The target was a zinc finger ZPR1-type domain-containing protein from Sulfolobaceae.

Target sequence: MTVSEEPKVIFEETLICPVCKSKTLKAVDYLYNTPHTGKLVLSNWYCENCGYKFRDVKPYETREPKLVEMKIENEDDLSALVYRSAFAKIVIPELGIEIEPAGMSQGYISTIEGILEILLDQVGNFCDKECEDRIRSAMEGKIKFTLIIEDESGLSFIKSEKASTRPLILTNSD

Starting minibinder sequence: NEEAYLKLYSMARMMRNALKIFLNDLKEKGGKLSEKELEEYEEVFQNTFEVMFRRFKEYNIPEEEGLELFIKYFQ

Predicted starting complex, target first:
Amino acid sequence: MTVSEEPKVIFEETLICPVCKSKTLKAVDYLYNTPHTGKLVLSNWYCENCGYKFRDVKPYETREPKLVEMKIENEDDLSALVYRSAFAKIVIPELGIEIEPAGMSQGYISTIEGILEILLDQVGNFCDKECEDRIRSAMEGKIKFTLIIEDESGLSFIKSEKASTRPLILTNSD
Amino acid sequence: NEEAYLKLYSMARMMRNALKIFLNDLKEKGGKLSEKELEEYEEVFQNTFEVMFRRFKEYNIPEEEGLELFIKYFQ
């Protein structure tokens, strides 16, 4: 189902770019509404001097911590859309993957296959051929796996009838 | 004002991202940035704060309340 609604500019500034240090970072935020996610804020900031981009996607309101889980059993499952908030931890037990929401993390929308591609890029060159082949096999639908998104902000989702959501109980860790 | 809060969130996220860029640059250079490089990063942060405070006035948000919201969103 699609709902056509024109995005509304809610923020527009020119800022000093944190990469090139020129006052050329064009920061524009849009309010965008969809039937399955509700209202979203889309940040699309772009530096005209060096090409630095800052993109962020945030639902309009904060939600309770949640865990989203989906089993990927075939190639069609890889096409499911995912919103991963900047606060979400990604876990794929079958592949031994656990990625904390750290560093230059930001929210994004992608397919599950796209998430695997992002993870493959993050593993870098220290991952041997067998390690890379396992991730690539998962991207081709040859390995069944479980995608788990642990999101203390409650904003992440997987758009699929196979996805389940339950409360995430946060525990303090010393 | 809900739109003001969303704009403060965007600015807090930009500030957090700028800090991460700074710390990564510092790490890659073995903890040695030139005085000029440090001043350039300081200007980035100062510029973002100046825009933020201008927005507090524009939205009639008391400065103390605006700072509390910024800190909440910076996390």

All structures and effects on binding described here were predicted computationally, and none was measured.

The first variant changed binder Leu6 to Gln in helix 1 and Glu40 to Gln in helix 2, and the predicted effect was negative. Neither it nor the starting design could be placed reliably on the target, so no contact explained the drop. The starting design remained the parent sequence, the best so far and the basis for the next variant.

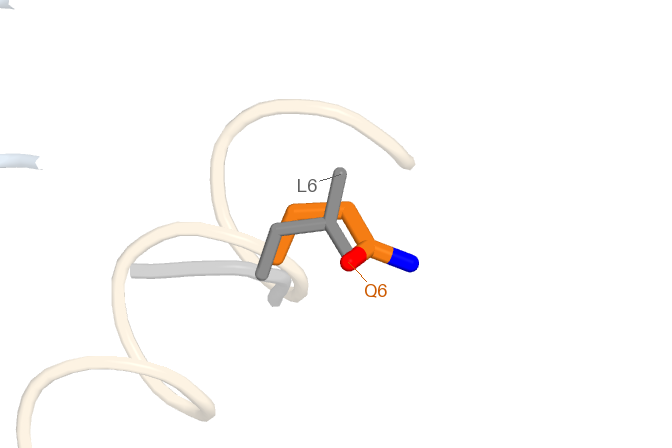
Leu6 to Gln, with the old binder overlaid on the new pose, the old side chain gray and the new orange; target residues, blue in close-ups, are too distant to appear. Dashes in these pictures mark polar contacts in a single prediction; the text follows the consensus of the predictions, so the two can differ.

Ser10 to Ala in helix 1, together with Val51 to Phe in helix 2, also scored below the parent sequence. The binding mode was still uncertain, and the loss of a hydroxyl could not be separated from the addition of a bulky ring.

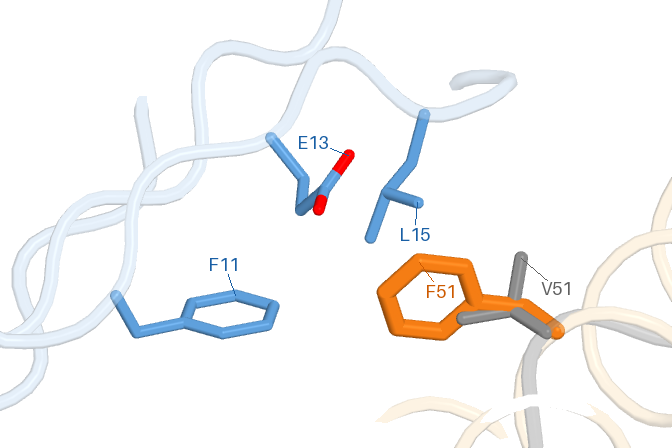
Val51 to Phe near target Phe11, Glu13 and Leu15, with the old binder overlaid on the new pose.

Pairing Glu40 to Asp with Gln75 to Met, at the binder's C terminus, left predicted binding about the same. Asp40, which kept the negative charge on a shorter side chain, lay against target Lys21, while Met75 found no consistent partner. Neither mutation was kept.

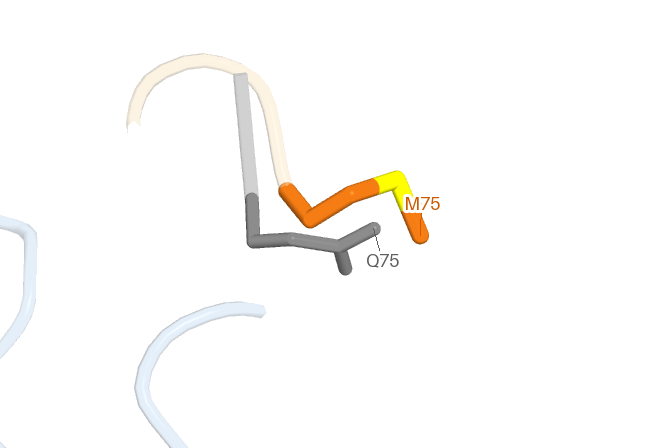
Gln75 to Met, with the old binder overlaid on the new pose and no target residue near enough to show.

Glu2 to Tyr and Met11 to Asp, both in helix 1, were together expected to hurt binding. One exchanged an acid for a ring and the other a hydrophobic side chain for an acid, but without a dependable model of the complex the cause stayed open.

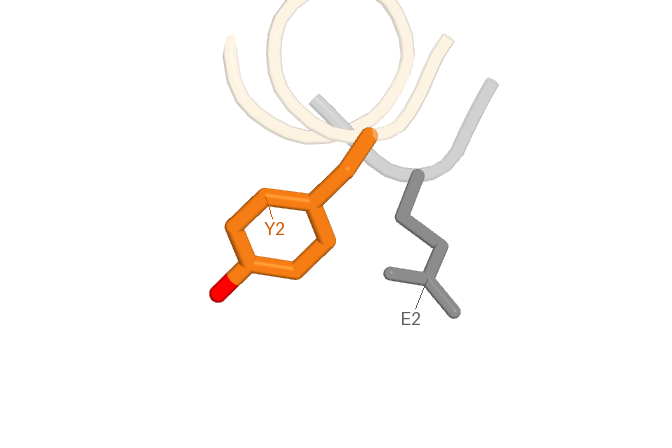
Glu2 to Tyr, with the old binder overlaid on the new pose and no target residue within range.

Arg13 to Asn, in helix 1, scored about level with the parent sequence and was not carried forward. Replacing the long, positive side chain with a short amide left the binder's position on the target as uncertain as before.

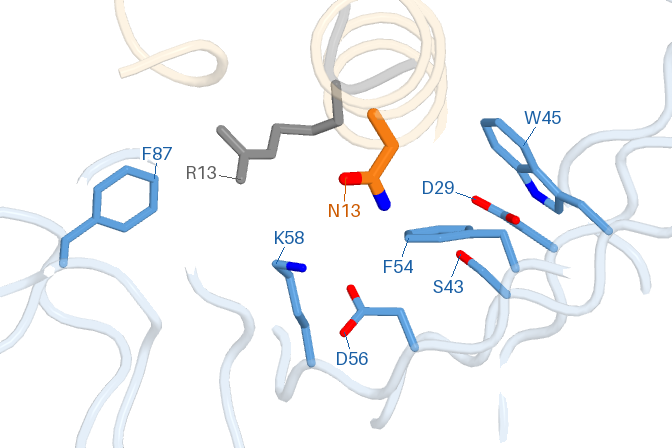
Arg13 to Asn among target residues including Ser43, Phe54, Asp56 and Lys58.

Glu3 to Leu in helix 1, combined with Arg55 to Ile in helix 2, was predicted to improve binding greatly. The binder now took up a well-defined pose, with Leu3 against Ile10 on a target strand and Ile55 just grazing target Phe11. Both mutations replaced a charge with an aliphatic group next to a hydrophobic target residue, which probably made that surface easier to bury. Leu3 made the fuller contact, but neither mutation was tested alone, so the credit belonged to the pair. This variant became the parent sequence.

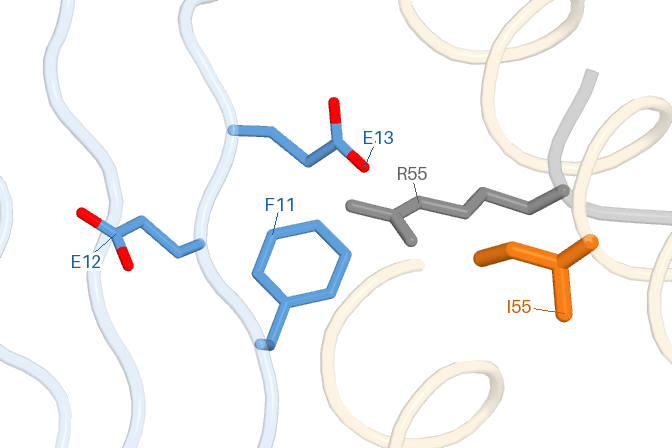
Arg55 to Ile beside target Phe11, Glu12 and Glu13.

On that background, Glu40 to Tyr had a strongly negative predicted effect. Glu40 had rested against Lys21 in a target loop, and with tyrosine there the complex no longer had a reliable arrangement. An acid plausibly suited the lysine better than a large neutral ring did, although no salt bridge was seen. That reading also fitted the earlier double mutants, in which the Asp40 variant held level and the Gln40 variant fell.

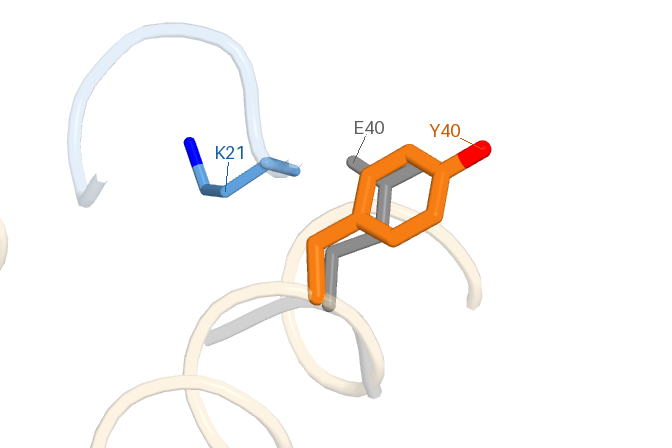
Glu40 to Tyr near target Lys21, with the variant overlaid on the earlier design's pose.

Leu3 to Phe scored below the parent sequence. The ring still reached target Ile10, but the binder shifted. Its Met11 gained a contact with target Leu15, while its Leu6 and Tyr9 left target Leu31 and Val41, respectively, and its Lys7 lost a hydrogen bond to the backbone of target Ile10. Phenylalanine apparently preserved the local contact at a cost further along helix 1.

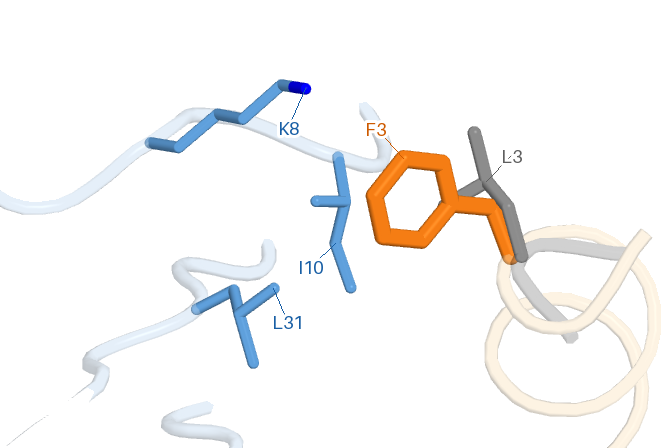
Leu3 to Phe with target Lys8, Ile10 and Leu31, the old binder overlaid on the new pose.

Val51 to Glu was predicted to impair binding severely. The valine had sat against target Glu13 and Leu15, whereas the variant could not be docked with any certainty. A carboxylate here would probably be repelled by the target's glutamate and poorly solvated beside its leucine, two penalties that a small nonpolar side chain avoided.

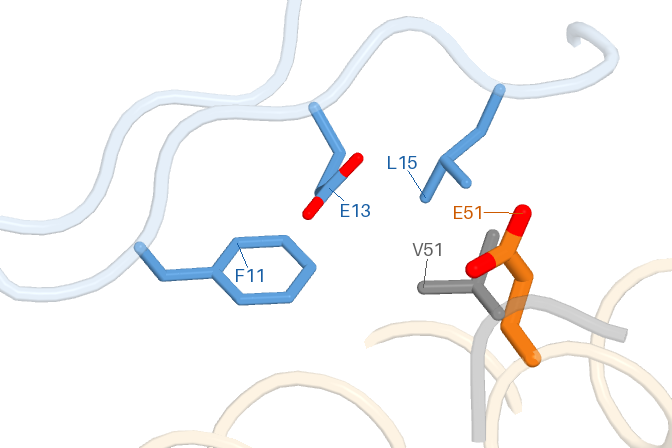
Val51 to Glu beside target Phe11, Glu13 and Leu15.

Changing Glu43 to Arg, in helix 2, was expected to hurt. The glutamate had only brushed target Ile16, and the arginine lightly touched both that residue and target Lys21. The pose moved, bringing binder Leu6 to target Val41 and Lys58 in place of Ile10 and Leu31, and breaking the salt bridge from binder Glu2 to target Lys39. A positive charge near the target's Lys21 may have been unfavorable, though such slight local contacts hardly explained the whole rearrangement.

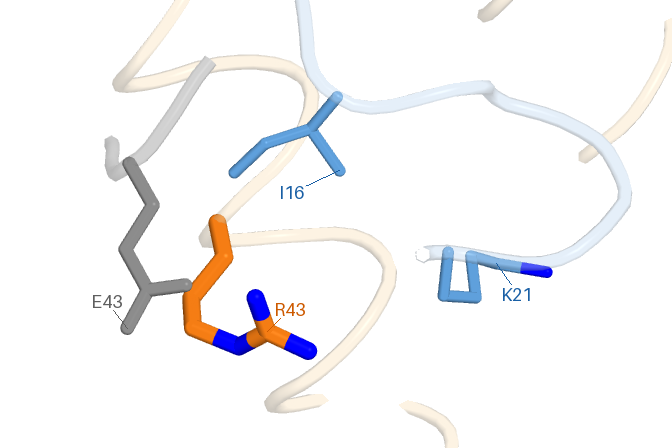
Glu43 to Arg with target Ile16 and Lys21.

For Glu2 to Trp, the predicted effect was negative. The salt bridge to target Lys39 disappeared, and the indole settled against target Arg63 and Ser153. As the binder moved, its Ser10 picked up target Trp45 and Lys58, but its Leu6 came away from target Ile10 and Leu31. The new contacts did not seem to compensate, suggesting that the charge pair had helped hold the start of helix 1 in register.

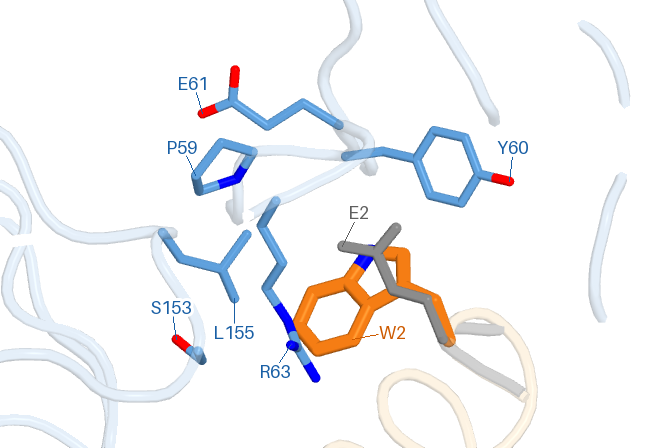
Glu2 to Trp near target residues including Tyr60, Arg63 and Ser153, with the old binder overlaid on the new pose.

Met14 to Phe, in the middle of helix 1, scored above the parent sequence. Methionine had contacted target Leu15 and Trp45, and phenylalanine kept both while also reaching target Pro18 and Leu25. The broad, rigid ring probably filled this hydrophobic patch more completely than the flexible methionine, and it did so without displacing the binder. Phe14 joined Leu3 and Ile55 in the parent sequence.

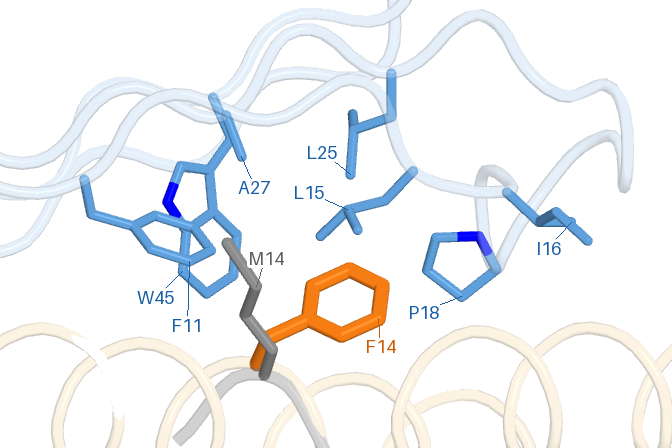
Met14 to Phe among target residues including Leu15, Pro18, Leu25 and Trp45.

A variant with Lys7 to Ile in helix 1 and Val44 to Tyr in helix 2 was predicted to impair binding. Ile7 stayed against target Phe11 but lacked the lysine's hydrogen bond to the backbone of target Ile10. Tyr44, for all its added bulk, met the same target residues as valine, Ile16 and Pro18. Some packing appeared elsewhere, such as binder Leu3 on target Tyr60, but binder Asn17 lost its hydrogen bond to target Tyr52. The missing hydrogen bonds were a plausible cause, though the two mutations could not be judged separately.

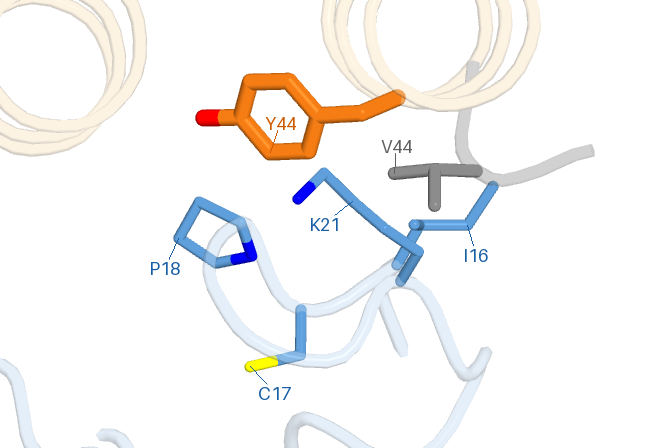
Val44 to Tyr beside target Ile16, Cys17, Pro18 and Lys21.

Leu3 to Tyr made little predicted difference. Tyrosine kept the contact with target Ile10 and also lay along target Lys8, forming a hydrogen bond to it. That polar interaction may have offset the cost of fitting a ring here, which would explain why tyrosine was tolerated when phenylalanine was not. The parent sequence kept Leu3.

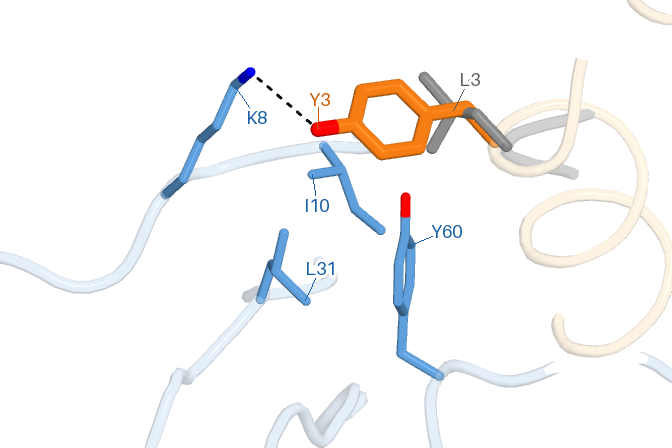
Leu3 to Tyr with target Lys8, Ile10, Leu31 and Tyr60, the old binder overlaid on the new pose.

Arg13 to Asn was then made in the current parent sequence, where it was expected to help. Arginine had formed a hydrogen bond to target Ser43 and a salt bridge to target Asp56, and had lain against target Lys58. Asparagine retained only the Lys58 contact, so the contacts alone did not account for the gain. Perhaps confining and desolvating an arginine beside a lysine cost more than its bonds returned. The same mutation had been neutral in the starting design, possibly because that binder had no settled interface to refine. Asn13 was carried forward.

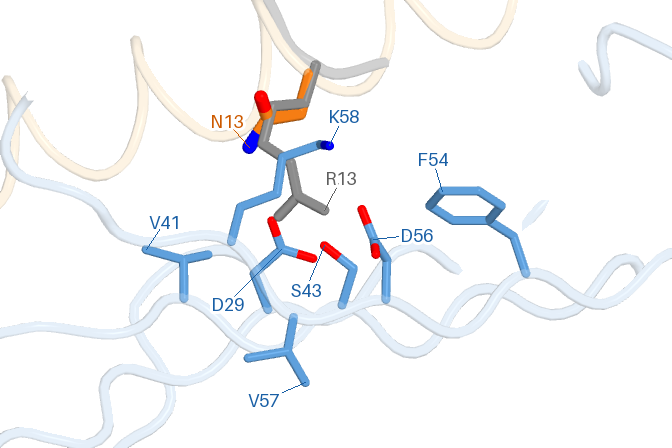
Arg13 to Asn with target residues including Asp29, Ser43, Asp56 and Lys58.

Glu2 to Arg scored below this new parent sequence. Reversing the charge removed the salt bridge with target Lys39, and the arginine lay against target Tyr60 and Glu61 instead. The binder slid much as it had with tryptophan, its Leu6 leaving target Ile10 and Leu31, and its Lys7 also gave up the bond to the target backbone. Two very different replacements thus pointed to the value of an acid at this position.

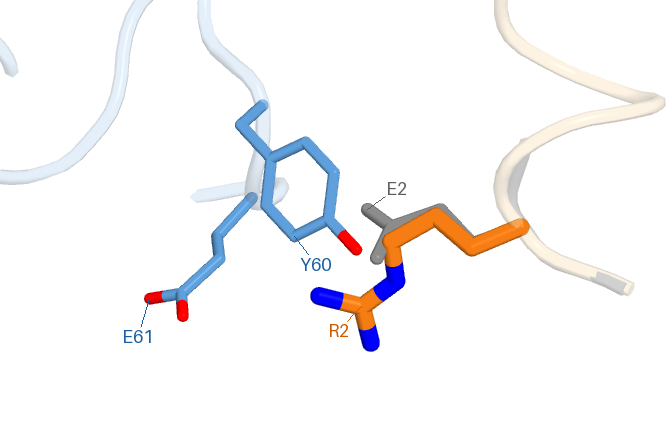
Arginine in place of Glu2 near target Tyr60 and Glu61, with the old binder overlaid on the new pose.

Lys7 to Leu was expected to hurt binding badly. Leucine touched target Phe11 and Asp29, but its side chain could not donate a hydrogen bond to the backbone of target Ile10. In the shifted pose, binder Glu2 lost its salt bridge and binder Leu6 lost target Ile10 and Leu31, although binder Ser10 gained hydrogen bonds to target Ser43 and Lys58. Taken with the Ile7 variant, this suggested that lysine did two jobs, packing with its aliphatic stem and anchoring with its amino group, and that a purely hydrophobic residue could do only the first.

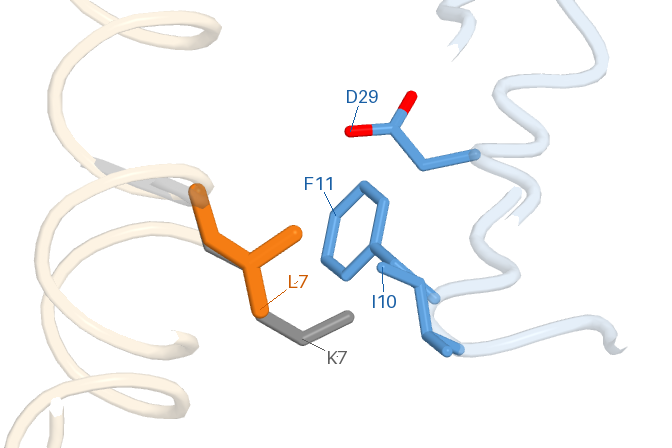
Lys7 to Leu with target Ile10, Phe11 and Asp29, the old binder overlaid on the new pose.

With Asn47 to Met, in helix 2, the predicted effect was roughly neutral. Asparagine had both contacted target Ile16 and hydrogen-bonded to its backbone. Methionine gave up that bond and spread across target Leu15 and Ile16, while binder Ala18 lost touch with target Pro18 and binder Val51 with target Glu13. The gains and losses appeared to cancel, and Asn47 stayed.

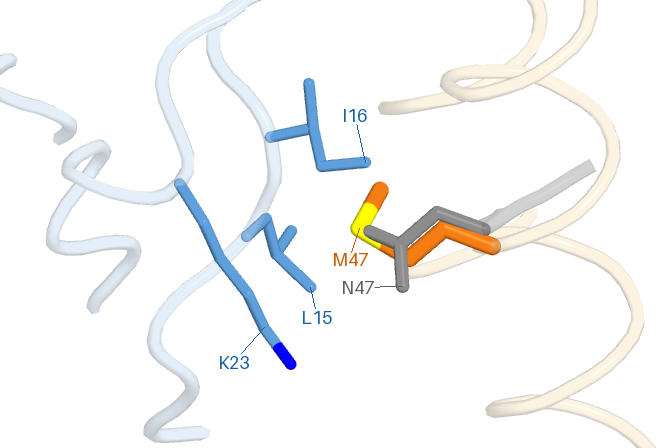
Asn47 to Met beside target Leu15, Ile16 and Lys23.

The best design overall carried Glu3 to Leu, Arg13 to Asn, Met14 to Phe and Arg55 to Ile. It scored far above the starting design, and its interface was modelled with confidence.

Final sequence: NELAYLKLYSMANFMRNALKIFLNDLKEKGGKLSEKELEEYEEVFQNTFEVMFRIFKEYNIPEEEGLELFIKYFQ

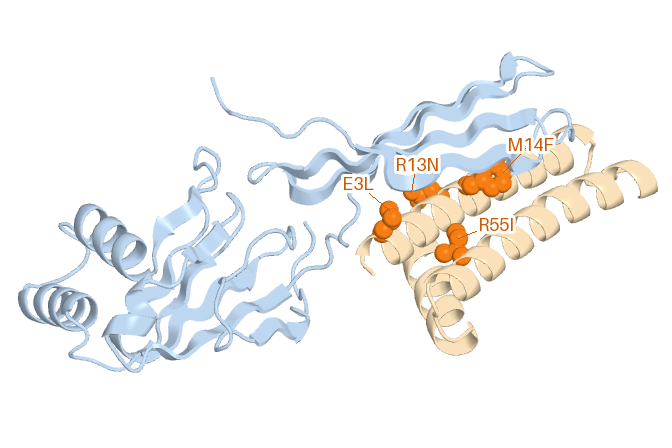
The whole final complex, with the target pale blue, the binder pale orange and the side chains that differ from the start as orange spheres.

Taken together, the predictions favored a binder that laid helix 1 across the target's hydrophobic strand residues with side chains sized to each site. Leucine suited binder position 3 against target Ile10, with tyrosine about as good, and phenylalanine suited position 14 against target Leu15, Pro18, Leu25 and Trp45. Binder Leu6 was best left on target Ile10 and Leu31. Around this core, the favored polar residues were an acid at position 2 for target Lys39, a lysine at 7 for the backbone of target Ile10, and a short, neutral asparagine at 13 beside target Lys58. On helix 2, the predictions favored an acid at 40 near target Lys21 and a small nonpolar residue at 51, while Ile55 was supported only in combination with Leu3.

The changes to avoid, on these predictions, were losing the acid at binder position 2, phenylalanine at 3, an aliphatic residue at 7, tyrosine at 40, arginine at 43 and an acid at 51. New contacts did not pay when they shifted the binder and pulled helix 1 away from its existing partners.